User: The target is a bacterial HIT domain-containing protein.

Target sequence: MPDVLDVNDPCLGCAIVRGETRPVGGVIARAPGLVLHGVAGPSPVPGWVVISSARHVRAWYDLEPDAASELGPFAARVMRAQREVLGAEHAYAFAIGDVLRHFHLHLVPRYSQTPQRLWGRAAFDAPASDHLPAQELEAAAQALAAALAG

Starting minibinder: KETKEEIIERFEKRAKEIRKDNKLSSREKMKELLRLIKEFEKQAKESGVFSPEEIKEVKAMLLQFLFS

Expert: All structures and binding outcomes here are computed, not measured.

User: In the binder, Arg19 and Arg27 form salt bridges with target Asp125 and Asp9, while Ser26 and Gln64 hydrogen-bond to target backbone. How does a variant with arginine 19 to tryptophan, serine 26 to tyrosine, arginine 27 to glutamate and glutamine 64 to tyrosine rank?

Expert: Far below the start in predicted binding, with no reliable pose. Losing both salt bridges may contribute, but no mutation is isolated.

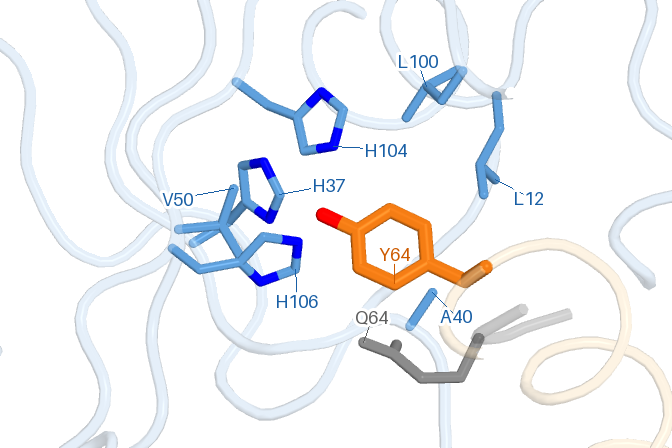
Glutamine 64 to tyrosine near target His37, Ala40 and His106, with the old side chain gray, the new orange and target residues blue. Dashes in these pictures mark polar contacts in a single prediction; some don't hold up in repeat predictions, and the text doesn't count them.

User: Would lysine 29 to phenylalanine, methionine 30 to tryptophan, leucine 63 to phenylalanine and glutamine 64 to glutamate mature affinity? The first two rest on target Val99, Leu63 grazes target Leu12, and Gln64 bonds to target Ala40 and Gly41.

Expert: No, predicted affinity erodes sharply, and the binding mode is uncertain. The added rings may crowd the interface.

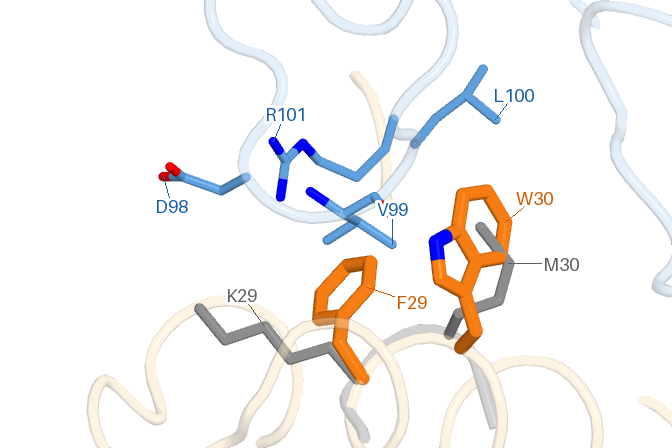
Methionine 30 to tryptophan and lysine 29 to phenylalanine, overlaid on the earlier pose by target Val99 and Leu100.

User: Ala60, in the binder's third helix, skims the target's Ala40–Pro42 loop. Does alanine 60 to leucine disrupt association?

Expert: Yes, modelled association weakens, without a dependable pose. Leucine may fit poorly so near the loop.

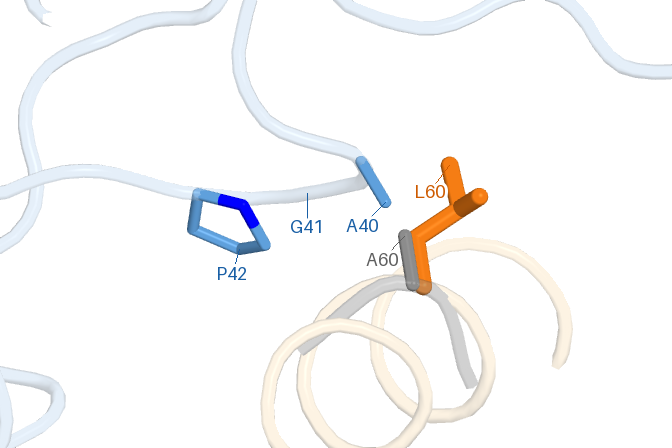
Alanine 60 to leucine beside target Ala40, Gly41 and Pro42.

User: Binder Gln64 lies against target Val39 and bonds to that loop's backbone. Where does glutamine 64 to asparagine rank?

Expert: Far above the start in predicted binding, becoming the best design so far. Asn64 bonds to the backbone of target Ala40, Gly41 and now Pro42. The shorter amide probably seats the helix better: binder Met61 also reaches target His131, and binder Lys20 pairs with target Asp125.

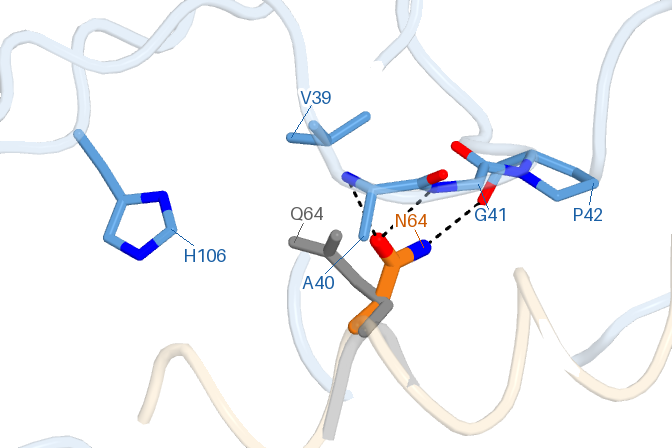
Glutamine 64 to asparagine against target Val39 through Pro42.

User: Is methionine 30 to aspartate affinity-maturing? This second-helix residue covers target Val99 and Leu100.

Expert: No, computed affinity falls steeply, and no convincing pose emerges. Burying a charge against those hydrocarbon side chains is probably costly.

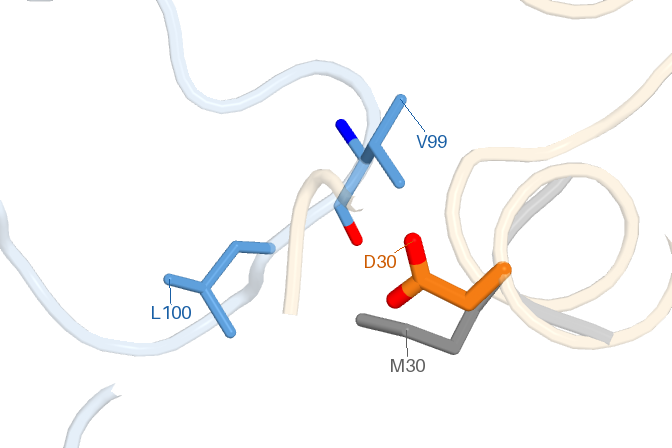
Methionine 30 to aspartate, overlaid on the earlier pose by target Val99 and Leu100.

User: Binder Lys16 and Arg19 hold target Asp125, Lys38 touches target Pro2, and Phe65 brushes target Val99. Do lysine 16 to arginine, arginine 19 to isoleucine, lysine 38 to phenylalanine and phenylalanine 65 to methionine disrupt association?

Expert: Yes, severely, in the prediction. Arg16 gains a salt bridge to target Asp125, but the other new residues make no lasting contact. That gain may not offset losing Arg19.

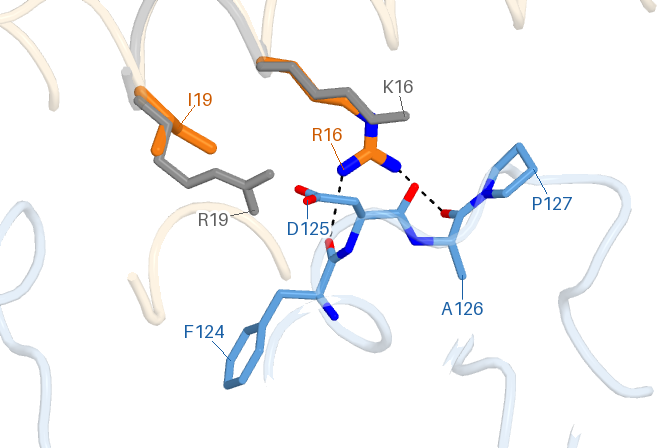
Lysine 16 to arginine and arginine 19 to isoleucine near target Phe124 and Asp125.

User: How does alanine 60 to glycine rank, given alanine's light touch on the target's Ala40–Pro42 loop?

Expert: About level with the best design so far in predicted binding, so alanine stays. Glycine skims the same residues, suggesting the methyl group adds little.

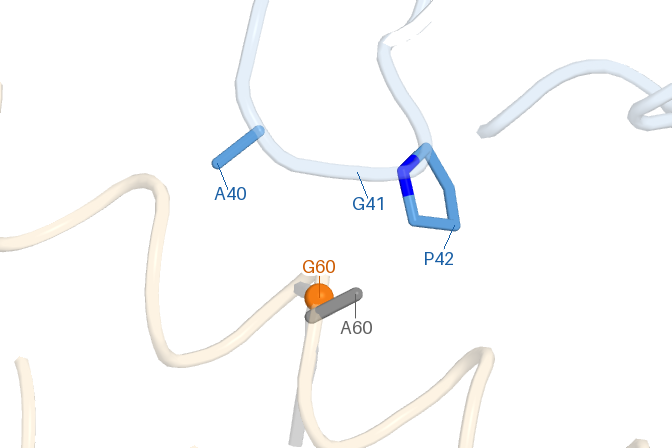
Alanine 60 to glycine beside target Ala40, Gly41 and Pro42.

User: Would phenylalanine 65 to tyrosine mature affinity? The existing ring only grazes target Val99.

Expert: No, predicted affinity stays roughly flat, and phenylalanine remains. Tyrosine also brushes target Phe124, apparently too lightly to matter.

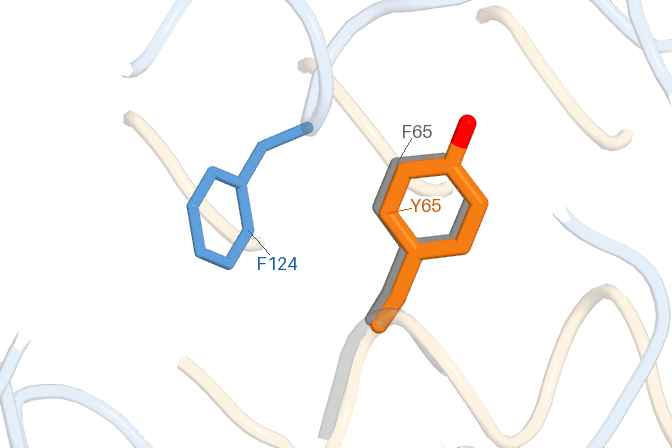
Phenylalanine 65 to tyrosine near target Phe124.

User: Binder Ser26 bonds to target Asp98's backbone, and Leu34 touches target Leu5. Do serine 26 to glutamate and leucine 34 to tyrosine disrupt association?

Expert: Yes, modelled association is weaker. Tyr34 bonds to target Pro10, and Glu26 pairs with target Arg101 but sits near the like-charged Asp98. Binder Met30 also leaves target Val99 and Leu100, which may outweigh the gains.

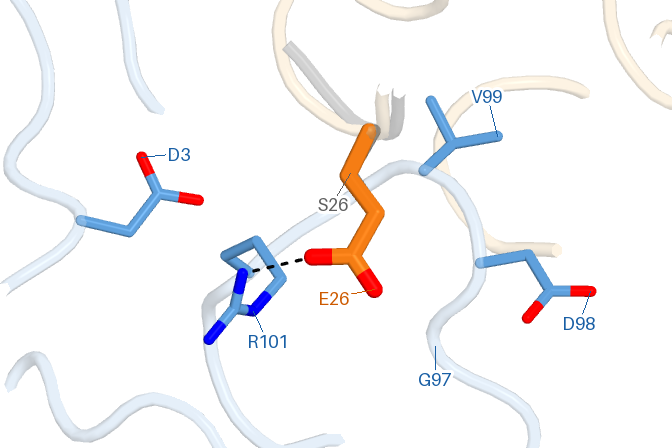
Serine 26 to glutamate near target Asp98 and Arg101.

User: Where does a variant with glutamate 12 to asparagine and phenylalanine 67 to leucine rank? Glu12 contacts target Pro127 and Ala128, while Phe67, in the binder's tail, nestles among target Leu12, Ile16, His37, Ala40, Leu100 and His104.

Expert: Higher in predicted binding, so both mutations carry forward. Asn12 makes only glancing contact, while Leu67 sits against target His37, Val39, His104 and His106. Leucine may suit this pocket better, though either mutation could be responsible.

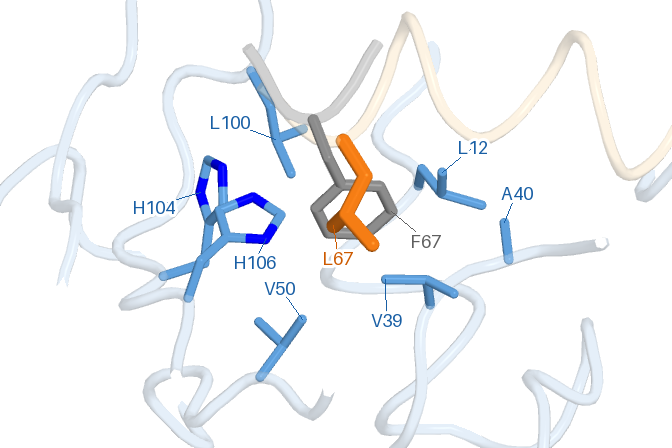
Phenylalanine 67 to leucine among target Val39, His104 and His106.

User: Are arginine 19 to methionine and glutamate 57 to aspartate affinity-maturing? Arg19 grips target Phe124 and Asp125, and Glu57 leans on target Pro42.

Expert: No, expected affinity declines. Met19 shifts to target Val99, and the shorter Asp57 scarcely reaches Pro42. The lost salt bridge to Asp125 is a plausible cause.

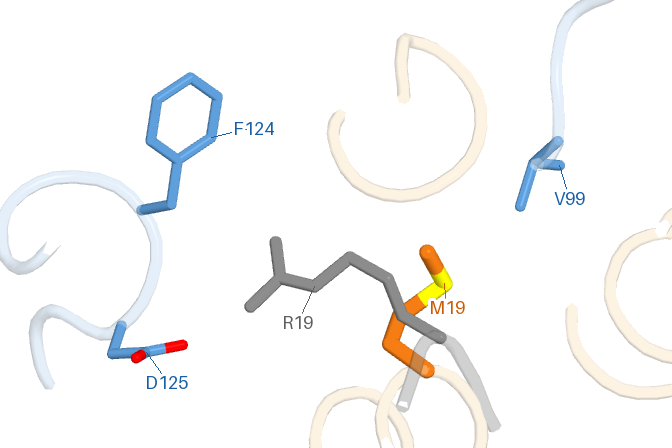
Arginine 19 to methionine near target Val99, Phe124 and Asp125.

User: Binder Ile8 grazes target Ala128, while Arg19, Ser26 and Asn64 bond to target backbone. Do isoleucine 8 to valine, arginine 19 to glutamate, serine 26 to phenylalanine and asparagine 64 to glutamine disrupt association?

Expert: Yes, predicted association suffers greatly, leaving no trustworthy pose. The variant undoes the favorable Asn64, and Glu19 may repel target Asp125.

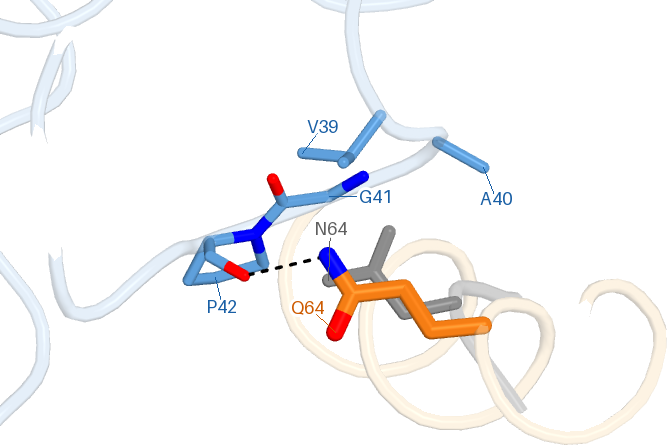
Asparagine 64 to glutamine beside target Val39 through Pro42.

User: How do glutamate 9 to tryptophan and asparagine 64 to threonine rank? Glu9 bonds to the backbone of target Ala128 and Ser129, and Asn64 to the Ala40–Pro42 loop.

Expert: Far below the best design so far in computed binding, with the pose unresolved. Either mutation could sacrifice those hydrogen bonds.

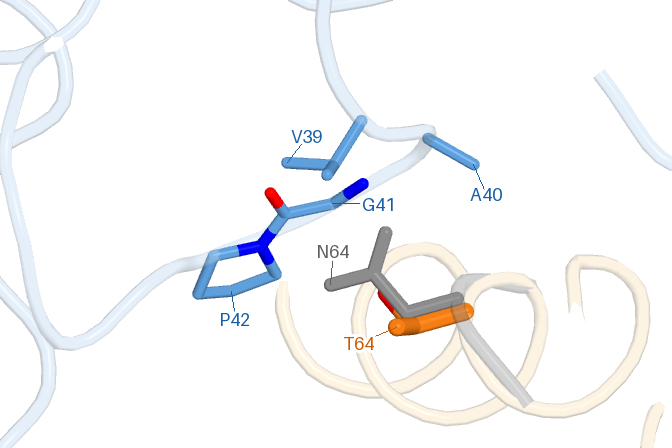
Asparagine 64 to threonine beside target Val39 through Pro42.

User: Would lysine 16 to phenylalanine, leucine 34 to glutamate, glutamate 57 to asparagine and leucine 67 to methionine mature affinity? The current residues touch target Asp125, Leu5, Pro42 and the histidine-lined pocket, respectively.

Expert: No, predicted affinity drops heavily. Phe16 loses the hydrogen bond to target Asp125, Glu34 and Asn57 hardly touch the target, and Met67 shifts toward target Leu12 and Val50. Several losses probably add up.

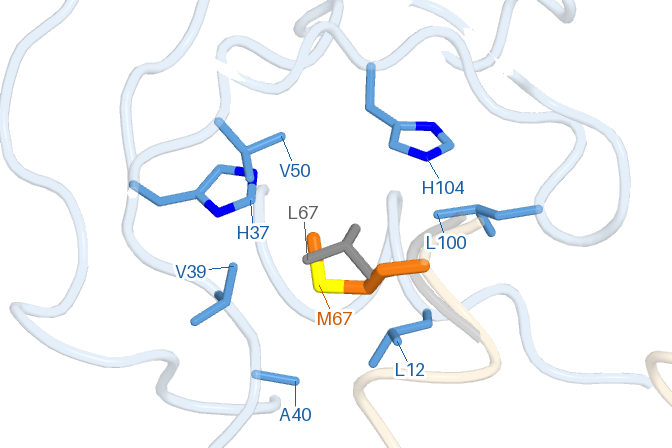
Leucine 67 to methionine among target Leu12, Val39, Ala40 and Val50.

User: Do arginine 19 to tyrosine, serine 26 to lysine, methionine 30 to phenylalanine and alanine 60 to tyrosine disrupt association? These residues currently meet target Asp125, Asp98, Pro10 and the Ala40–Pro42 loop, respectively.

Expert: Yes, strongly, as modelled. Tyr19 and Phe30 touch target Val99, Tyr60 reaches target Met1, and Lys26 pairs with target Asp98 but approaches the positive Arg101. These contacts apparently cannot replace the backbone bonds from Arg19 and Ser26.

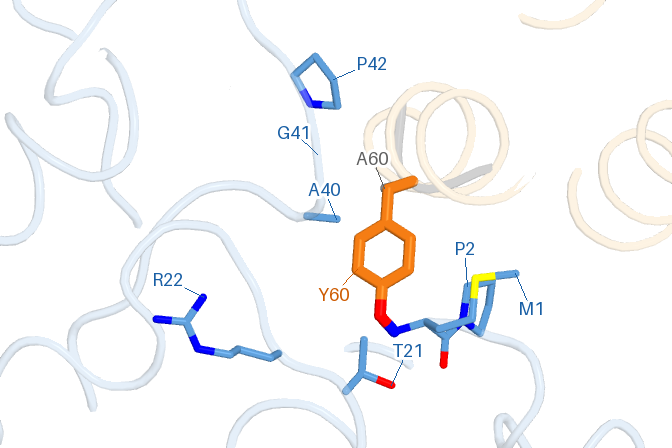
Alanine 60 to tyrosine near target Met1, Pro2 and Ala40.

User: Binder Lys20 pairs with target Asp125, Leu34 touches target Leu5, Phe65 skims target Val99 and Phe124, and Ser68 bonds backbone-to-backbone with target Val99 and Leu100. Where does a variant with lysine 20 to aspartate, leucine 34 to arginine, phenylalanine 65 to histidine and serine 68 to valine rank?

Expert: Above the best design so far in predicted binding, so all are kept. Val68 retains the backbone bonds and adds hydrophobic contact with target Ile96 and Phe124. Arg34 bonds to target Pro10's backbone, and His65 stays peripheral. The gains may outweigh placing Asp20 near the like-charged target Asp125, but no mutation earns individual credit.

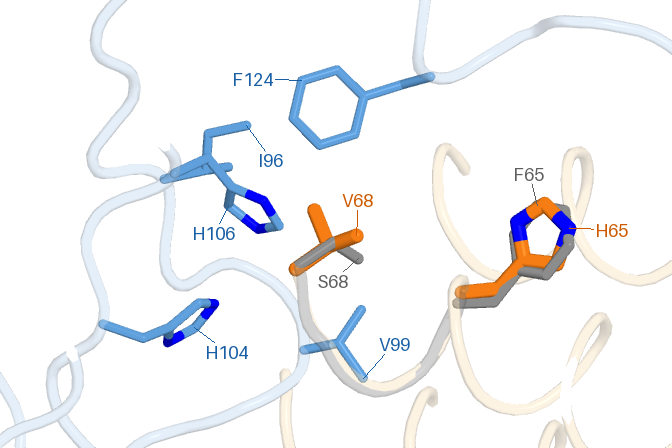
Serine 68 to valine and phenylalanine 65 to histidine near target Ile96, Val99 and Phe124.

User: Which design is best overall, and what does this target want?

Expert: That variant, with a confident modelled interface and predicted binding far above the start.

Final minibinder: KETKEEIIERFNKRAKEIRDDNKLSSREKMKELRRLIKEFEKQAKESGVFSPEEIKEVKAMLLNHLLV

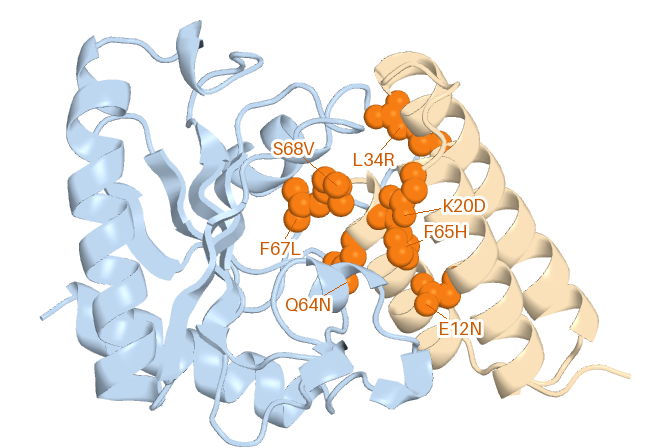
The final complex, target pale blue and binder pale orange, with side chains that differ from the start as orange spheres.

The predictions most clearly favor a short amide, asparagine, at binder position 64, bonding to the target's Ala40–Pro42 backbone. They also favor a small residue at 60 and hydrophobic methionine at 30, by target Val99 and Leu100.

Less certainly, since these positions change only alongside others, they favor Lys16 and Arg19 at target Asp125, small polar Ser26 at target Asp98, and aliphatic Leu67 and Val68 in the tail, whose backbone bonds to target His106, Val99 and Leu100. Position 65 appears tolerant.

They argue against a negative charge at 30, bulk at 60, and replacing Arg19, Ser26 or Asn64, even when the substitute makes new contacts.